# Substitutions in an antibody Fv against Streptococcus chorismate mutase

The target is chorismate mutase from Streptococcus: MNLEQLRRELDFVDVQLVILLEKRMDLVNQIAAYKKREQIDVLNRKRETSILEMVSTNIQNTDYEKTILETFESIMTHSRLYQYQRLANDKD

The starting Fv, with each chain numbered sequentially: VH: EVQLVESGGGLVQPGGSLRLSCAASGFTLRYRIIHWVRQAPGQGLEWVAYIFAFVDSTSYADSVKGRFTISADTSKNTAYLQMNSLRAEDTAVYYCARLPTAPNGIGRPTELKYWGQGTLVTVSS VL: DIQMTQSPSSLSASVGDRVTITCRASQSIGNDLAWYQQKPGKAPKLLIYSASTLQSGVPSRFSGSRSGTDFTLTISSLQPEDFATYYCQQYDVDTLPFTFGQGTKVEIK

Co-folded model of the target and the binder:
Amino acid sequence: MNLEQLRRELDFVDVQLVILLEKRMDLVNQIAAYKKREQIDVLNRKRETSILEMVSTNIQNTDYEKTILETFESIMTHSRLYQYQRLANDKD
Amino acid sequence: EVQLVESGGGLVQPGGSLRLSCAASGFTLRYRIIHWVRQAPGQGLEWVAYIFAFVDSTSYADSVKGRFTISADTSKNTAYLQMNSLRAEDTAVYYCARLPTAPNGIGRPTELKYWGQGTLVTVSS
Amino acid sequence: DIQMTQSPSSLSASVGDRVTITCRASQSIGNDLAWYQQKPGKAPKLLIYSASTLQSGVPSRFSGSRSGTDFTLTISSLQPEDFATYYCQQYDVDTLPFTFGQGTKVEIK
């Protein structure tokens, strides 16, 4: 497979990742609304730990562990920042 | 091969301290949750604590909070359980383990669990 | 914390018998339940995870099922090596700490 073919396959994968990230953010929005209604703290360290372990156990190629885990931690960090921003905007 | 090897058990008086080690091989400990699970003689299994070194996340059972501290040295690929203010009811075989994590039924099949052989802690006058 | 109520505490059975062990969770845990076998002096051995998925290398006479918050381990035809203590364990991501049932000892009748 040449470089052009590899890049086309990567483009397809990246589009699927965007679609999944958007779906994930839709769920984050629903969780943020629930947390506002029930006055629940945005940060749940136990939940975030469990999610990252689930990510780790679903990685079959261990050469990718560091990269995938750091990427997923970044996704979760930005989701948490979004939830903080949403709750702050609604208070005022 | 994935292995977990506990060490550091022994006889200790009530109020004493002991440090257990869980040496891991065949995987990078930093990227996995390591659990401690104990079993008193003739009794069932009791979860004690976990550590996920990647994000420095720890949690403890209520029965050991404030007395036990779990830690890891990722350069040695080893987890530790520091046990202070030991009581007779802490007498048990202590296992370190990788346990199933949710949601396993949704993701890819993975190797789910490894247990060490256990190390005996006896708290007795 | 989620309470796991395992029953019976012990049972006596003969080789070839069908054996059923039950765990009930105090709240919904989905399929996040494992079954372990433990023989004296040994670490627990995983039999089943995700309520019904058989771990690699475990004989097919072992099976697991779920109905709501009730979980069942079945041994379809008990073998001599199956006399042991069995534990359930919940591992729902939202319910740390993980908790175990109190165990079921399967003994020779």

Every structure and binding effect described here is a computational prediction rather than a measurement.

## VH Y31V/F54L

From what the model says, VH Y31V/F54L likely diminishes binding severely. In the starting design, VH Tyr31 in CDR-H1 lies against target Glu65, Lys66 and Leu69, and its backbone hydrogen-bonds to Ser56. VH Phe54 in CDR-H2 covers target Leu52, Leu69, Glu70 and Glu73. The mutant cannot be placed reliably. Smaller aliphatic side chains probably cover this helical surface poorly, though we cannot apportion the loss between them. The starting design remains the current lead.

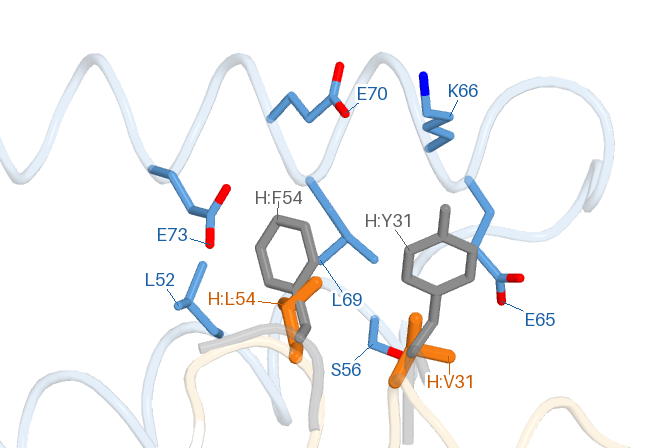
VH Y31V/F54L, with old side chains in gray, new ones in orange, and target Leu52, Ser56, Glu65, Lys66, Leu69, Glu70 and Glu73 in blue. Only one of the repeated predictions is pictured each time, with dashes for its possible hydrogen bonds; a bond that most other predictions lack is treated as absent in the text.

## VH P103I

If we introduce VH P103I, we expect steady binding. Proline at this CDR-H3 position rests on target Met54, and isoleucine does the same, suggesting that either nonpolar side chain suits the methionine. VH Arg108 picks up a hydrogen bond to target Gln60 without evident benefit, and the proline stays.

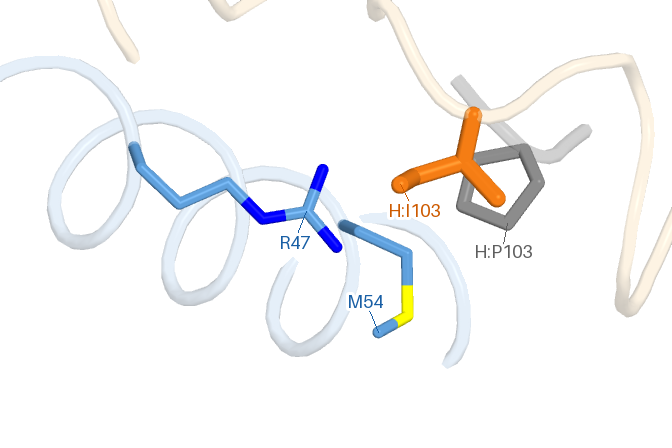
VH P103I with target Arg47 and Met54.

## VH R32L and VL D94Q

VH R32L with VL D94Q leaves predicted binding essentially unchanged. VH Arg32 hydrogen-bonds to target Ser56 and leans on Thr57, whereas leucine only grazes them. In CDR-L3, VL Gln94 still touches target Arg47 but lacks the aspartate's salt bridge. VH Arg108 also lets go of target Asn58 and Gln60. A new salt bridge between VH Arg98 and target Glu53 may offset these losses. Neither substitution is kept.

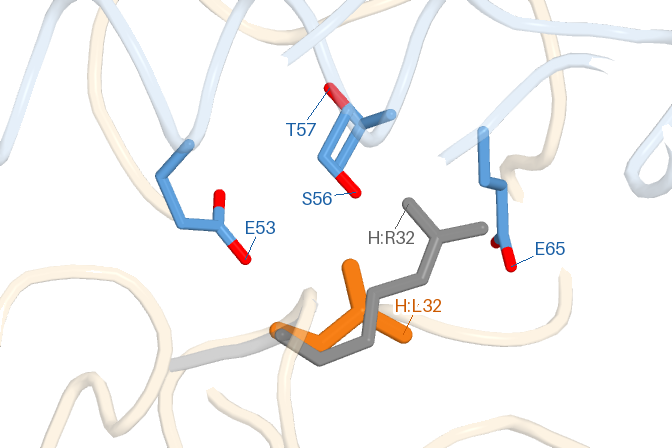
VH R32L with target Glu53, Ser56, Thr57 and Glu65.

## VH S57Q

According to the model, VH S57Q likely has no real effect on binding. The CDR-H2 serine hydrogen-bonds to target Thr49, while the longer glutamine keeps the contact without the bond. That hydrogen bond therefore seems to contribute little. The current lead retains serine.

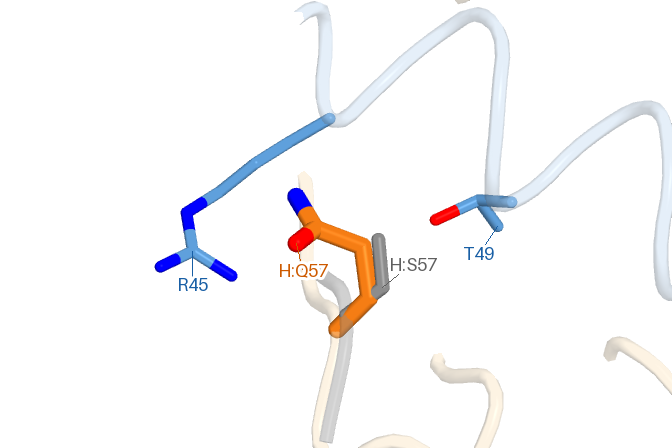
VH S57Q with target Arg45 and Thr49.

## VH F52A

With VH F52A, we expect much looser binding. The CDR-H2 phenylalanine spans target Thr49, Leu52 and Glu53, and once it is cut back to a methyl group the model finds no convincing bound arrangement. Since this is a lone substitution, it points to the ring as a major anchor, presumably through the helix surface it buries. Phenylalanine stays.

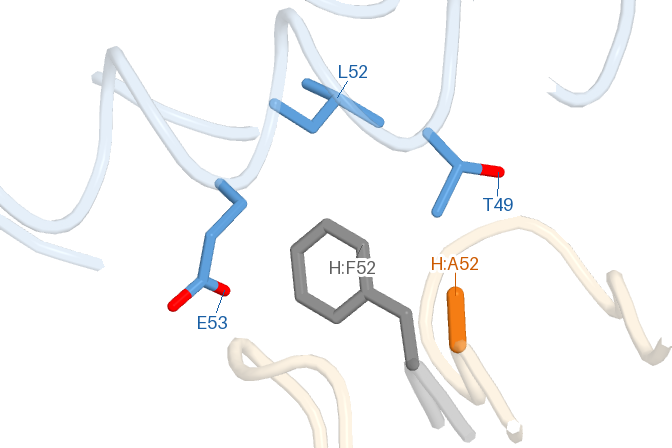
VH F52A with target Thr49, Leu52 and Glu53.

## VH R108H

VH R108H leaves computed binding about where it was. The CDR-H3 arginine sits against target Gln60 and hydrogen-bonds to Asn58 through its own backbone, while histidine only brushes target Thr57 and Gln60. In this pose the arginine's contacts appear dispensable, but the substitution offers no gain and is dropped.

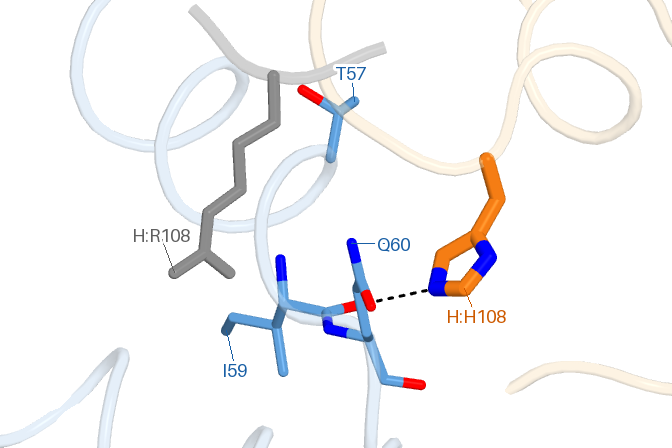
VH R108H with target Thr57, Ile59 and Gln60, the old binder overlaid on the new pose.

## VH G107P/T110V

The model indicates that VH G107P/T110V likely diminishes binding. In the current lead, VH Gly107 skims target Asn58 and VH Thr110 rests on target Thr57. The mutant has no dependable pose to compare with. Proline may restrict the CDR-H3 backbone, and valine removes a hydroxyl, so either could be responsible. Both are discarded.

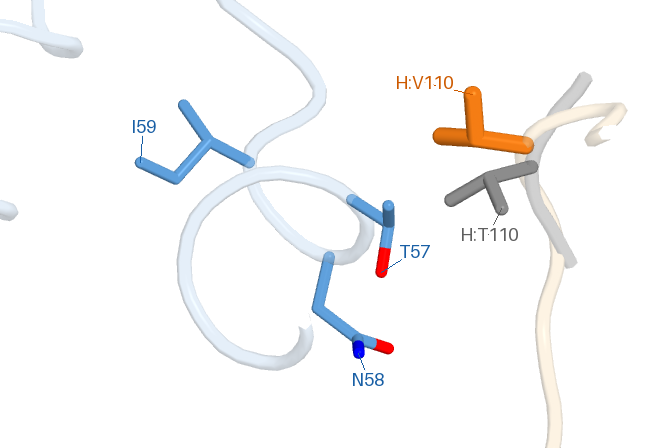
VH T110V with target Thr57, Asn58 and Ile59.

## VH T110R

If we introduce VH T110R, the prediction is tighter binding. Where threonine touches target Thr57, the long, positively charged arginine reaches Glu53 and forms a salt bridge.

The pose shifts too, engaging the CDR-H3 main chain. VH Ala102 hydrogen-bonds to the backbone of target Thr57 and to Gln60, and VH Gly107 to target Asn58, while some packing on target Thr49 and Ser56 is lost. The gain may come from the charge pair, the reseated loop or both. This mutant becomes the current lead.

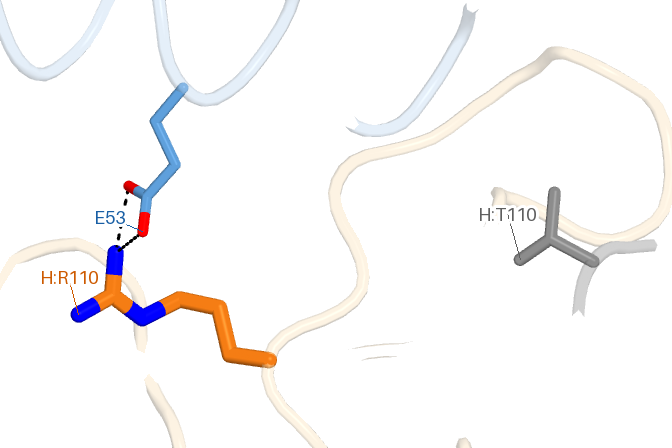
VH T110R with target Glu53, the old binder overlaid on the new pose.

## VL T95S

VL T95S leaves modelled binding about the same. Neither threonine nor serine makes a lasting target contact from this CDR-L3 position, so the missing methyl group plausibly matters little. Elsewhere, VH Val55 leaves target Leu52 and VH Arg108 loses a hydrogen bond to the target's Ser50 backbone, at no apparent cost. The substitution is not carried forward.

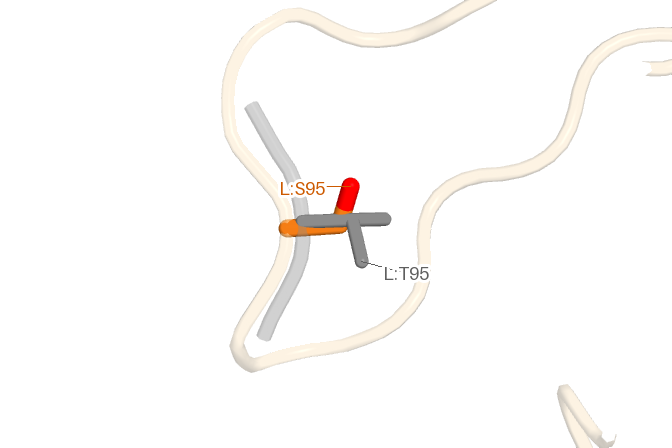
VL T95S, with no target residue near enough to draw.

## VH G107Q

From what the model says, VH G107Q likely reduces binding. The glycine's backbone hydrogen bond to target Asn58 disappears, and glutamine makes only glancing contact with Met54, Thr57 and Asn58. Next door, VH Arg108 loses its bond to the target's Ser50 backbone. The loop probably needs a conformation that glycine adopts most easily, which would also fit the earlier proline-containing mutant. Glycine stays.

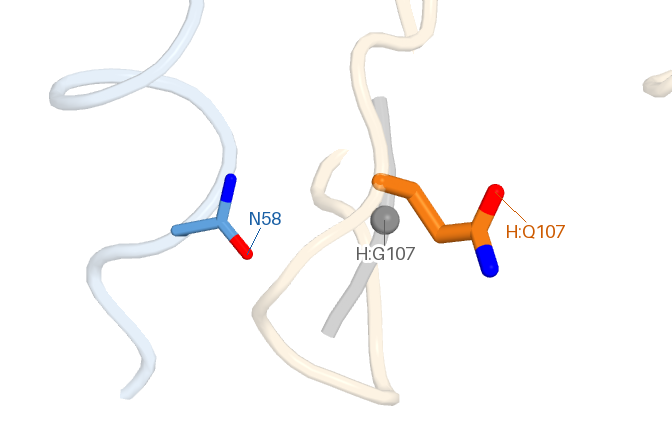
VH G107Q with target Asn58.

## VH R32H/N104D

On introducing VH R32H/N104D, we expect tighter binding. In the current lead, VH Arg32 hydrogen-bonds to the backbone of target Ser56 and forms a salt bridge with Glu65. The more compact histidine hydrogen-bonds to both residues and settles against target Ser56 and Thr57. In CDR-H3, VH Asn104 hardly reaches target Gln60, and aspartate has no persistent partner.

The pose moves again. VH Ile33 and Tyr50 regain target Thr49, and the VH Ile33 backbone bonds to target Glu53, while the backbone bonds from VH Ala102 and Gly107 are lost. Histidine makes the more visible change, but neither substitution is tested alone. Both pass into the current lead.

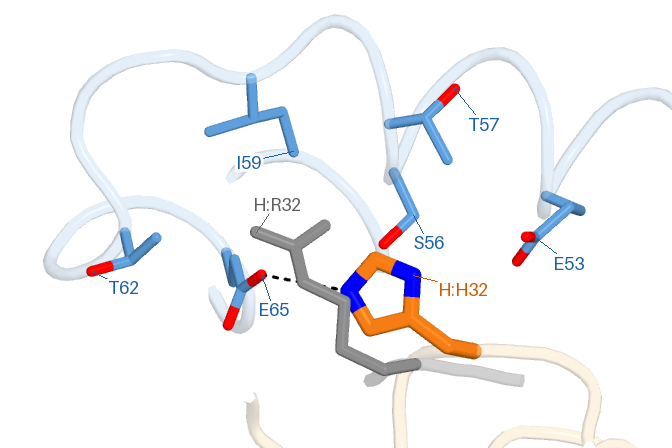
VH R32H with target Glu53, Ser56, Thr57 and Glu65 among the residues drawn.

## VL P97R

VL P97R is predicted to strengthen binding to the target. Neither residue holds a steady target contact from this CDR-L3 position, so direct contacts do not explain the result. The pose does shift, restoring the backbone hydrogen bonds from VH Ala102 to target Thr57 and Gln60, and from VH Gly107 to target Asn58. VH His32 and Ile33 give up some packing. Replacing proline may reshape CDR-L3 and indirectly alter how CDR-H3 sits. This mutant is now the current lead.

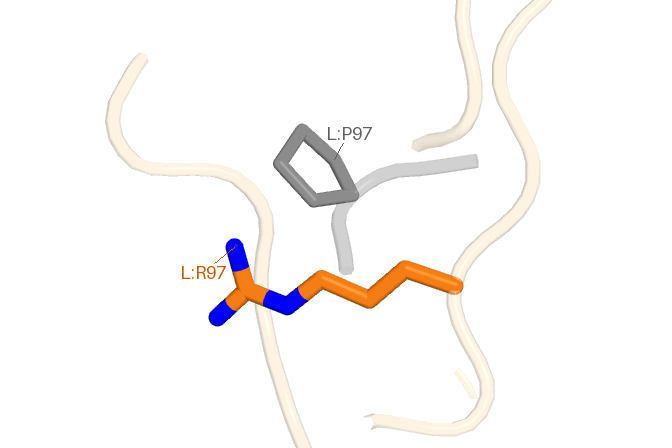
VL P97R, the old binder overlaid on the new pose, with no target residue near enough to draw.

## VH Y31R/Y50V

By the model's account, VH Y31R/Y50V likely diminishes binding sharply. It removes the VH Tyr31 ring from target Glu65, Lys66 and Leu69, along with the VH Tyr50 side chain that hydrogen-bonds to target Lys46, and no trustworthy pose emerges. Both mutants lacking VH Tyr31 fare very badly, which suggests that the ring matters, although each carries a second substitution. The tyrosines are retained.

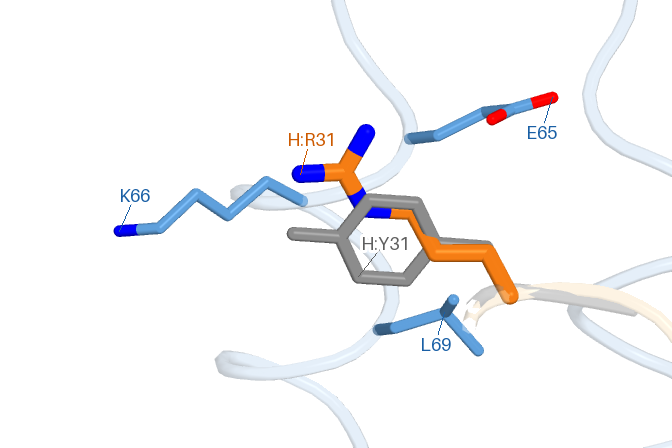
VH Y31R with target Glu65, Lys66 and Leu69.

## VH F52L/R108G

If we make VH F52L/R108G, the model gives far looser binding. VH Leu52 still touches target Thr49 and Leu52 but misses Glu53. VH Arg108 by now hydrogen-bonds to target Ser50, pairs with Glu53 and lies on Met54, despite the like charge of Arg47 nearby. Glycine loses all of this, and new contacts from VL Tyr91 to target Glu53 evidently do not compensate. The arginine may matter more than it did in the starting pose, but losing the phenylalanine could also account for the drop. The current lead stands.

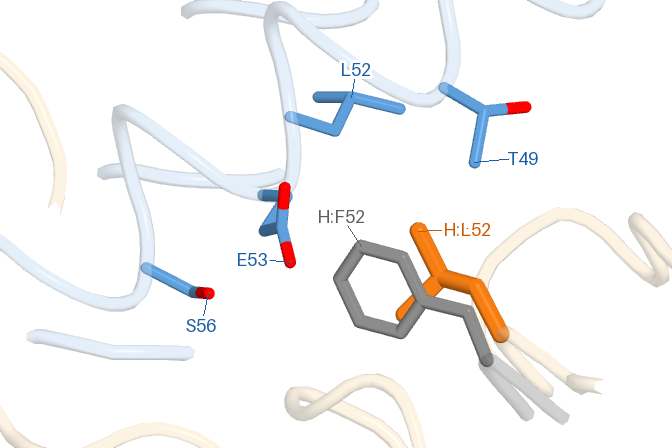
VH F52L with target Thr49, Leu52, Glu53 and Ser56.

## VH V55S/L99H

VH V55S/L99H greatly weakens predicted binding. In CDR-H2, valine and serine alike only skirt target Thr49 and Leu52. In CDR-H3, histidine makes fuller contact with target Thr57 than leucine does. Hydrogen bonds from VH Ser57 to target Thr49 and from VH Ala102 to target Gln60 are lost, but packing is gained elsewhere, so the contacts hardly explain so large a fall. Polar side chains may disturb the loops' own hydrophobic packing. Neither is kept.

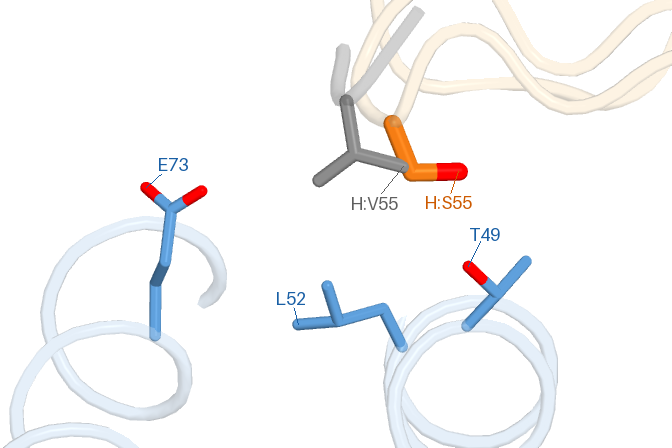
VH V55S with target Thr49, Leu52 and Glu73.

## VH I33N and VL D94Y

The model suggests that VH I33N with VL D94Y likely diminishes binding. VH Ile33 presses against target Glu53, which asparagine scarcely reaches, and VH Tyr50 takes up contact there instead. VL Asp94 is now peripheral, and tyrosine only grazes target Lys46 and Arg47. The lost isoleucine packing is a plausible cause, though not an isolated one. The current lead is unchanged.

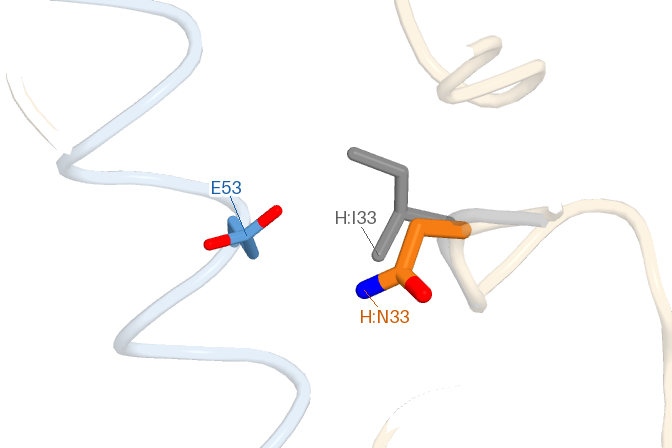
VH I33N with target Glu53.

## VH R32H/N104D/T110R and VL P97R together

The best design overall carries VH R32H/N104D/T110R and VL P97R. It is predicted to bind far better than the starting Fv, with moderate confidence in the modelled interface.

Its sequence is: VH: EVQLVESGGGLVQPGGSLRLSCAASGFTLRYHIIHWVRQAPGQGLEWVAYIFAFVDSTSYADSVKGRFTISADTSKNTAYLQMNSLRAEDTAVYYCARLPTAPDGIGRPRELKYWGQGTLVTVSS VL: DIQMTQSPSSLSASVGDRVTITCRASQSIGNDLAWYQQKPGKAPKLLIYSASTLQSGVPSRFSGSRSGTDFTLTISSLQPEDFATYYCQQYDVDTLRFTFGQGTKVEIK

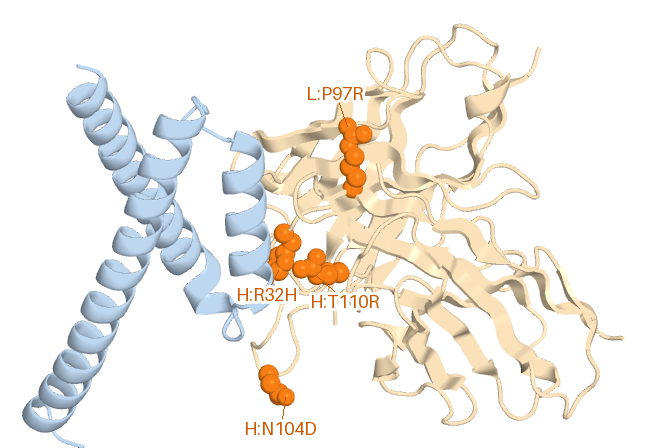
The whole final complex, with the target in pale blue, the binder in pale orange and the side chains that differ from the start as orange spheres.

## What this target wants from a binder

The predictions favor aromatic side chains against the target's helices. The clearest case is VH Phe52, over target Thr49, Leu52 and Glu53. VH Tyr31 and Phe54, which meet at target Leu69, also appear important, though their evidence comes from paired substitutions, as does that for VH Ile33 and Tyr50.

They also favor a CDR-H3 arginine near target Glu53. VH Arg110 supplies that salt bridge when first introduced, while VH Arg108 holds it in the final complex. Glycine is preferred at VH 107, where its backbone and that of VH Ala102 bond to target Thr57, Asn58 and Gln60. VH His32, which bonds to target Glu65, is favored in combination with VH Asp104, and VL Arg97 seems to help indirectly.

The model argues against shrinking the aromatics or replacing VH Gly107 and, less certainly, against making VH Ile33, Val55 or Leu99 polar. The substitutions tried at VH 57, VH 103 and VL 95 make little predicted difference.